Biochemist: The target is a bacterial mobilization protein, with this sequence: MRRRAVRIQVWVNNDENARLQASAKKSGLSQEGYIRSLINGYVPKAMPPPDYFALMRELHAIGNNLNQLAAKAHATGHLDRTAFQQEADHLRRAVQQIQQAVTAPEPRTEPQGNPNVHPP

The starting minibinder is: SLTVDELLDEQGVPFTEEDRALALRIAAAIRRRRRREGPLSFYEMADTALDVLRRSGESPSFSELVNHTLAAVEAFFAQ

Modelled complex:
Amino acid sequence: MRRRAVRIQVWVNNDENARLQASAKKSGLSQEGYIRSLINGYVPKAMPPPDYFALMRELHAIGNNLNQLAAKAHATGHLDRTAFQQEADHLRRAVQQIQQAVTAPEPRTEPQGNPNVHPP
Amino acid sequence: SLTVDELLDEQGVPFTEEDRALALRIAAAIRRRRRREGPLSFYEMADTALDVLRRSGESPSFSELVNHTLAAVEAFFAQ
């Protein structure tokens, strides 16, 4: 059985459709996902600026570099400490940035008590 | 060769007596797994670190796992 089994329909004009598409795109959500968030009383954040995508690309590069360093170290018996330290520092910083972005609540337009309360 | 303490200090990672002991335990687990399976990827070494931490009753955050894995990998290759 589908997790979501109730379908609704609404007619919108061209301007409303354009706004919905732009808002969903800015948030990185499908149109359905954006609408469901609004129904649940949550206004999705705009996706972080281009540095978020740069951060995700950096994580993939860091993981690949760490695997390459590990493979070379297994083969040679020697870890390239300079390169390892550089990638380790990059990984620590990237993880901190991701954790801060994921855990920060976004205030709703309605009054709320504690801004540190995780939204439902 | 450098000691585990010197390697952790070179990495700029804060270390305590507990951190040092943990890095050595994880490095030993990595060494045992390497003997059985051959060279390990970084992800397999991180998985090994997670197993050691869970068996010790820890529930590490993602940042804590990353830091412990990095320290243990350094210690493992330092011999």

Structural biologist: Every structure and every effect on binding here comes from computation rather than experiment.

Biochemist: Does changing the binder with Q11L compromise predicted binding?

Structural biologist: Yes, it does. Gln11, in the binder's first helix, has no consistent contact with the target, yet with leucine there the complex cannot be modelled reliably. The contacts don't explain why. The starting design remains the parent sequence.

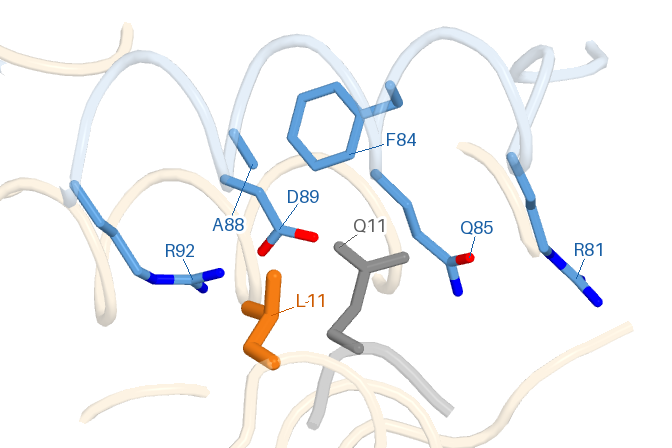
Q11L overlaid on the parent's pose near target Arg81, Phe84 and Arg92, with the old side chain gray, the new one orange and target residues blue. Throughout, dashed lines are the polar contacts of just the one model drawn; the text follows the consensus of the predictions, so the two can differ.

Biochemist: Pick the word for predicted binding with F42D and E74K: stronger or weaker?

Structural biologist: Much weaker, with no dependable pose. The binder's Phe42, in helix 3, rests against target Leu66 and Asn67 and makes a backbone hydrogen bond to Asn67. Its Glu74, in helix 4, grazes target Leu79, Arg81 and Phe84. Aspartate puts charge where a ring fitted, and lysine brings positive charge near an arginine, so either could be responsible.

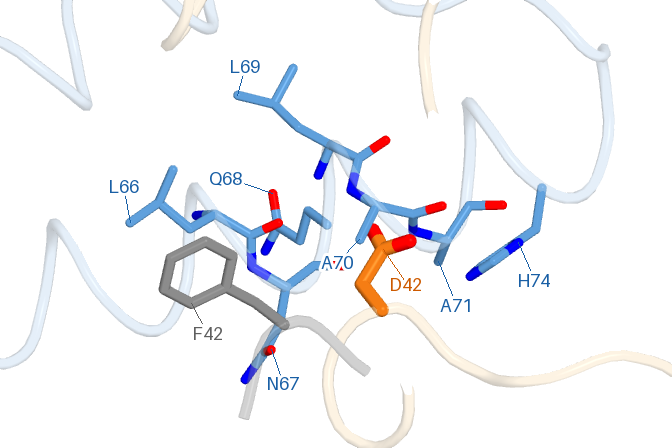
F42D overlaid on the parent's pose beside target Leu66, Asn67 and Ala70.

Biochemist: Rate L2Y, L7G, V73L and E74D together as positive, negative or null for predicted affinity.

Structural biologist: Strongly negative, and again the binder has no convincing placement. Its Leu2 and Leu7 make no regular target contact, whereas Val73 lies against target Phe84. Leucine might crowd that spot, glycine might loosen helix 1, and aspartate shortens the reach of position 74. This step cannot separate those possibilities.

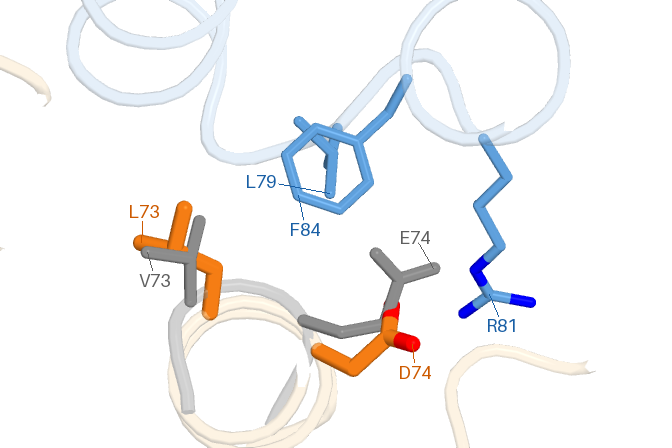
V73L and E74D overlaid on the parent's pose near target Leu79, Arg81 and Phe84.

Biochemist: Do E58G and F62L compromise modelled binding relative to the parent sequence?

Structural biologist: No, they improve it, and both are carried forward. In binder helix 4, Phe62 contacts target Val95, while Leu62 reaches Ile98 as well. The binder's Tyr43 also picks up target Gly63. Leucine may nest better among those aliphatic side chains, though the glycine could contribute too, even though loop position 58 stays clear of the target.

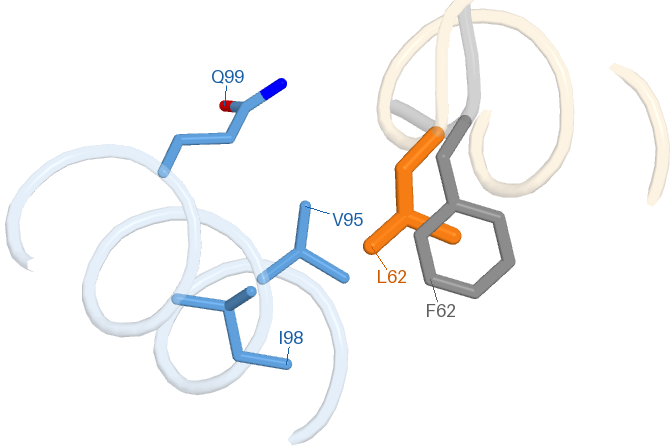
F62L beside target Val95, Ile98 and Gln99.

Biochemist: Is the F76H variant expected to bind more strongly or more weakly?

Structural biologist: Far more weakly. The binder's Phe76, in helix 4, leans against target His74, and with histidine in its place no trustworthy pose emerges. As this is a lone change, I infer that the site prefers a large nonpolar ring to a smaller, polar one, whether for the contact or for the binder's own fold.

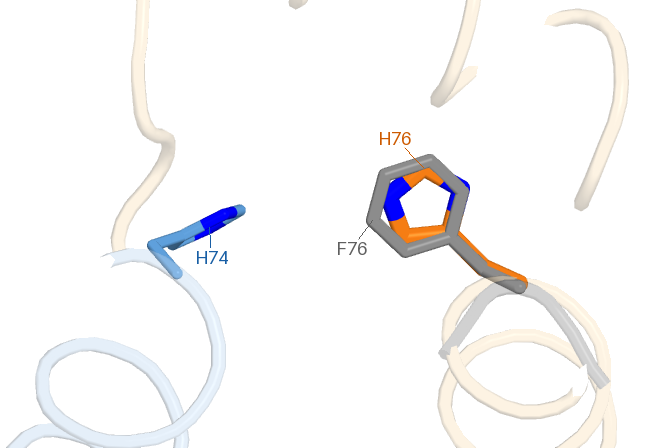
F76H next to target His74.

Biochemist: How would you rate S41R with F42I for predicted affinity?

Structural biologist: Heavily negative. The binder's loop residue Ser41 only brushes target Asn67, while Phe42 covers Leu66 and Asn67. The variant's placement is too uncertain to read new contacts. Isoleucine is hydrophobic but may not fill the space of a flat ring, or the bulky arginine may be the problem.

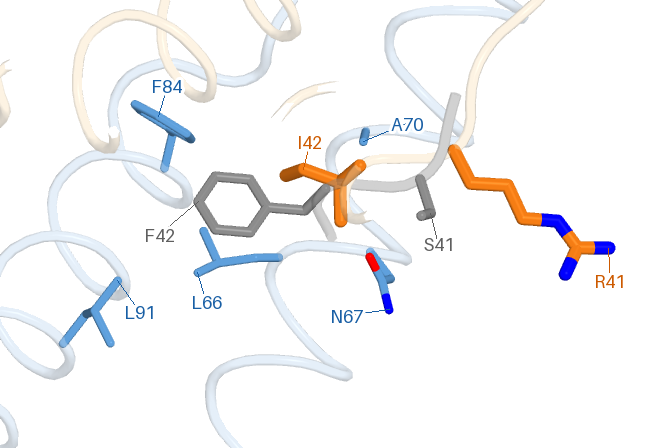
S41R and F42I overlaid on the parent's pose near target Leu66, Asn67 and Ala70.

Biochemist: Does R34H compromise predicted binding?

Structural biologist: No, it's an improvement, and it joins the parent sequence. This position in binder helix 2 only skims target His74, with either arginine or histidine. The pose shifts, so the smaller side chain may let the binder settle differently, but the local contacts don't account for the gain.

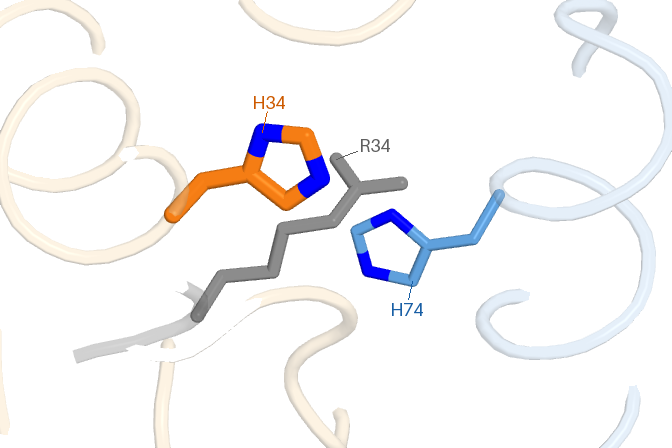
R34H near target His74.

Biochemist: Stronger or weaker in the prediction, with D5N, T16S, L53K and H68L?

Structural biologist: Stronger, so all four are kept. None of these binder positions holds a contact with the target, before or after. Elsewhere, the binder's Leu70 gains target Leu91, while its Leu62 loses Ile98. The benefit is presumably indirect, perhaps through how the helices sit together, and no single change can take the credit.

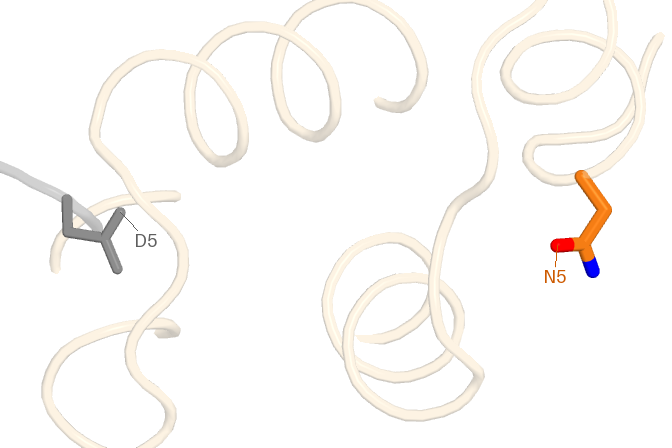
D5N, with the old binder overlaid on the new pose and no target residue close enough to draw.

Biochemist: Rate Q11S plus E74D for expected affinity.

Structural biologist: Strongly negative. Binder position 11 just grazes target Arg92 either way. In the current parent sequence, though, Glu74 lies against target Leu79, Arg81 and Phe84, forms a salt bridge with Arg81 and hydrogen-bonds to Gln85. Aspartate keeps only the salt bridge. The binder also loses Glu10's salt bridge to Arg81, Leu70's contact with Leu91 and Phe77's with Ala70. Glutamate's extra length probably matters, although the serine may share the blame.

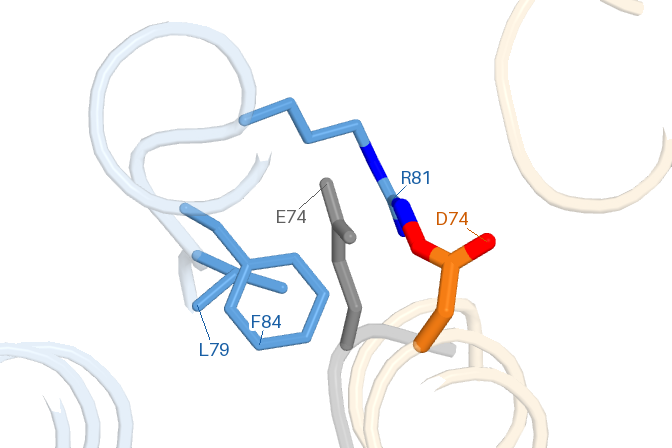
E74D near target Leu79, Arg81 and Phe84, with the old binder overlaid on the new pose.

Biochemist: Do L2V, P39V, L40I and S41N compromise computed binding?

Structural biologist: Yes, severely. Locally, little seems amiss: in the binder's loop, Val39 still meets target His74, Ile40 keeps the backbone hydrogen bond to it, and Asn41 sits closer against Asn67 than serine does. But Val2 gives up a faint contact with target Arg81, Glu10 loses its salt bridge there, Tyr43 its backbone hydrogen bond to Asn67, and Glu74 its contact with Leu79. Replacing the rigid proline may alter the binder's seating, but that change isn't isolated.

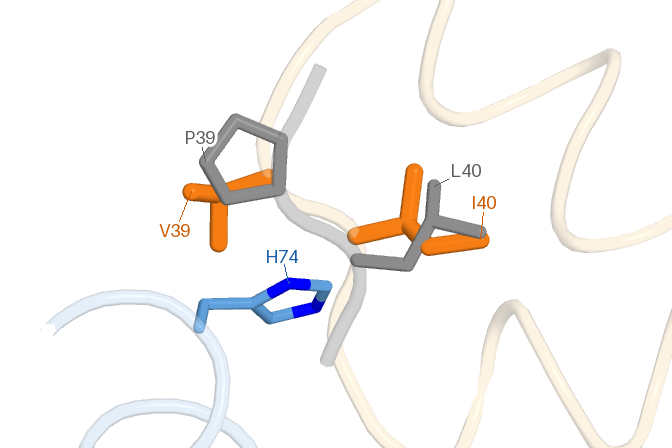
P39V and L40I beside target His74.

Biochemist: Which word fits predicted binding for Y43L with E74K, stronger or weaker?

Structural biologist: Weaker, by a wide margin. The binder's Tyr43 covers target Gly63 and Asn67, with a backbone hydrogen bond to the latter, whereas leucine hardly reaches Asn67. Lys74 retains target Phe84 and Gln85 but loses Leu79 and Arg81, salt bridge included, as one might expect from reversing the charge. Binder Leu70 also loses Leu91. New contacts from binder Leu7 to Arg81, and hydrogen bonds from Gln11 to Arg92, don't compensate.

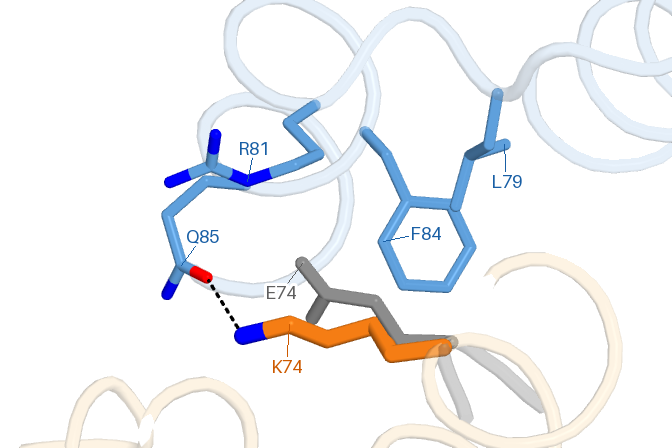
E74K among target Leu79, Arg81, Phe84 and Gln85.

Biochemist: Positive, negative or null for modelled affinity: S41G with L70I?

Structural biologist: Negative, most likely. The binder's Leu70 spans target Phe84, Ala88, Leu91 and Arg92, while isoleucine, branching nearer the backbone, holds only Phe84 and Ala88. Gly41 lightly touches target Asn67 and Ala70. Binder Phe42 gains Phe84, but Glu74 fits less closely against Arg81. Lost reach at position 70 is a plausible cause, though glycine may also slacken the loop.

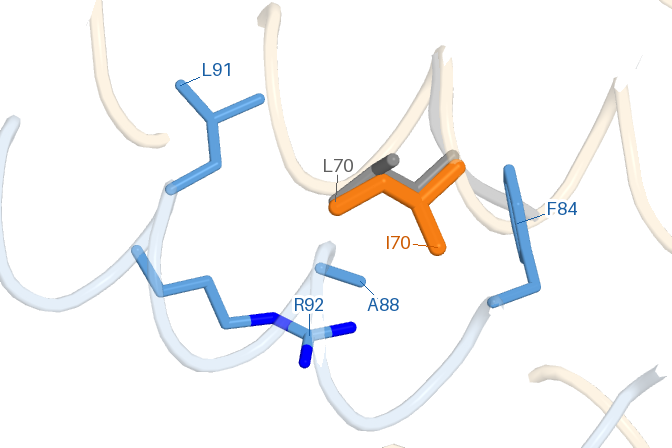
L70I facing target Phe84, Ala88, Leu91 and Arg92.

Biochemist: Do F42L and E74D compromise predicted binding?

Structural biologist: Yes, badly, leaving no credible pose. Both changes look conservative, but one removes the binder's ring from target Leu66 and Asn67, and the other shortens its acid beside Arg81 and Gln85. E74D has already accompanied large losses, so I can't say how much leucine adds.

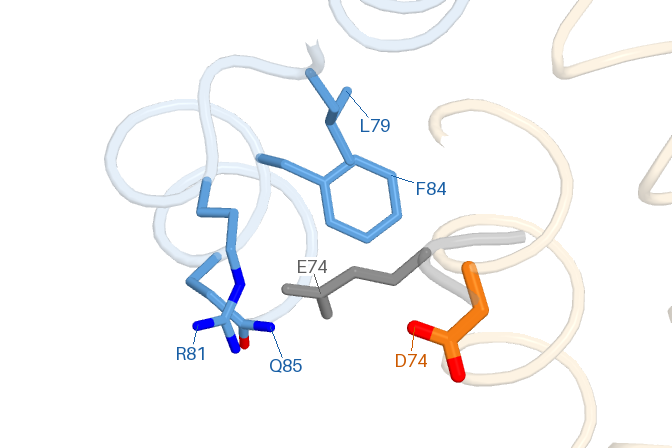
E74D overlaid on the parent's pose near target Leu79, Arg81, Phe84 and Gln85.

Biochemist: With L40F, Y43L, L62H and L70D, is expected binding stronger or weaker?

Structural biologist: Much weaker, and the binder cannot be placed with confidence. In the parent sequence, Leu40's backbone bonds to target His74, Tyr43 meets Gly63 and Asn67, Leu62 meets Val95, and Leu70 occupies the patch around Phe84 and Leu91. Burying aspartate in that largely nonpolar patch looks especially costly, but all four changes alter interface positions.

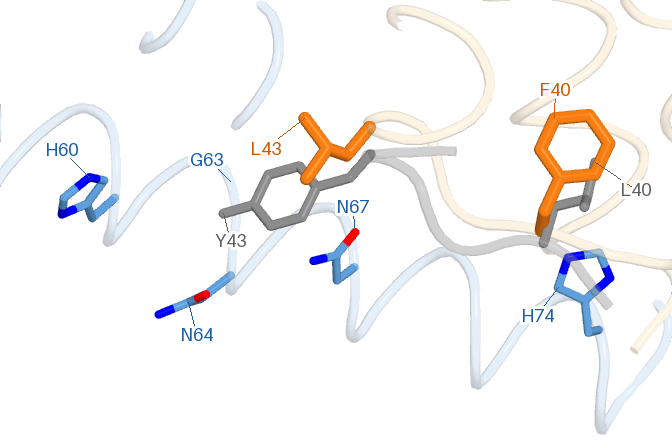
L40F and Y43L overlaid on the parent's pose near target Gly63, Asn67 and His74.

Biochemist: What is the predicted rating for affinity with S63I and E64I?

Structural biologist: Positive, most likely, and both enter the parent sequence. The binder's Ser63, in helix 4, offers only a hydrogen bond to target Gln99. Isoleucine lies against Arg92, Val95, Gln96 and Gln99, with a backbone hydrogen bond to Gln99. It probably benefits from covering the valine and the carbon stems of those polar side chains. Position 64 stays out of contact, though an indirect contribution is possible.

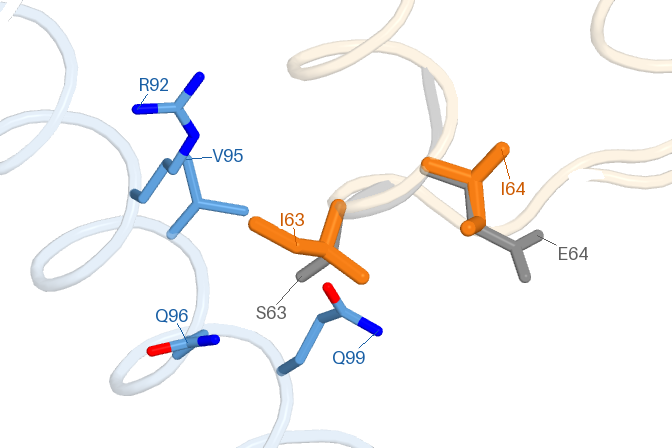
S63I and E64I near target Arg92, Val95, Gln96 and Gln99, with the old binder overlaid on the new pose.

Biochemist: Do N67D and E74D compromise modelled binding?

Structural biologist: Yes, they do. The binder's Asn67 hydrogen-bonds to target Arg92, and aspartate turns that into a salt bridge. Asp74 keeps target Phe84, the Arg81 salt bridge and the Gln85 hydrogen bond, but no longer nestles against Leu79 or Arg81. Binder Ile63 also loses its packing with Gln99. The new charge pair apparently doesn't make up for the looser fit.

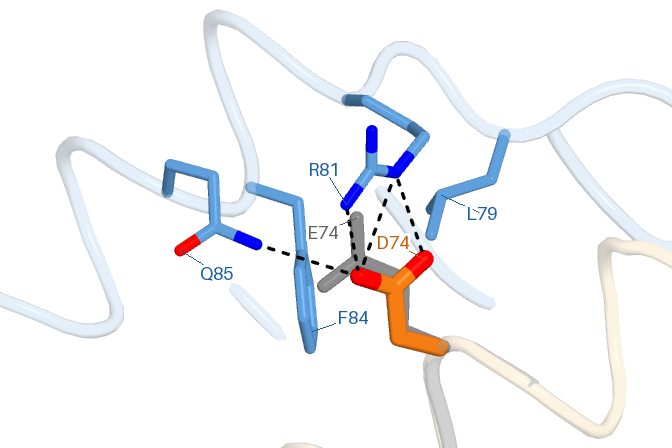
E74D beside target Leu79, Arg81, Phe84 and Gln85.

Biochemist: Which design comes out best overall?

Structural biologist: The one carrying D5N, T16S, R34H, L53K, E58G, F62L, S63I, E64I and H68L. It has a confidently modelled interface and is predicted to bind far better than the starting design. Its sequence is: SLTVNELLDEQGVPFSEEDRALALRIAAAIRRRHRREGPLSFYEMADTALDVKRRSGGSPSLIILVNLTLAAVEAFFAQ

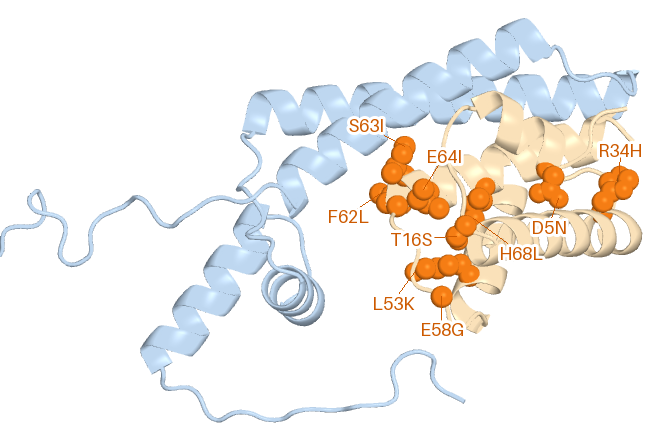
The final complex, with the target pale blue, the binder pale orange and side chains that differ from the start as orange spheres.

Biochemist: So what does this target want from a binder?

Structural biologist: The predictions favor a largely nonpolar face on binder helix 4. Leu62, Ile63 and Val66 cover the area around target Val95, Leu70 reaches from Phe84 to Arg92, and Val73 adds to the contact with Phe84. Aromatic Phe76 and Phe77 meet target His74, with Phe77 also covering Ala70, Ala73 and Leu79.

Around that face, they favor a long acid at binder position 74, where glutamate joins Glu10 in pairing with target Arg81, and Asn67 hydrogen-bonding to target Arg92. The binder's Pro39 and the backbone of Leu40 hold target His74, while Phe42 and Tyr43 supply rings and backbone hydrogen bonds around target Asn67.

They disfavor histidine at binder position 76 and leucine at 11, each tried alone. Shortening or reversing the acid at 74, removing the rings at 42 or 43, and replacing Leu70 also accompany weaker predicted binding every time, though always alongside other changes, so those cautions are less certain.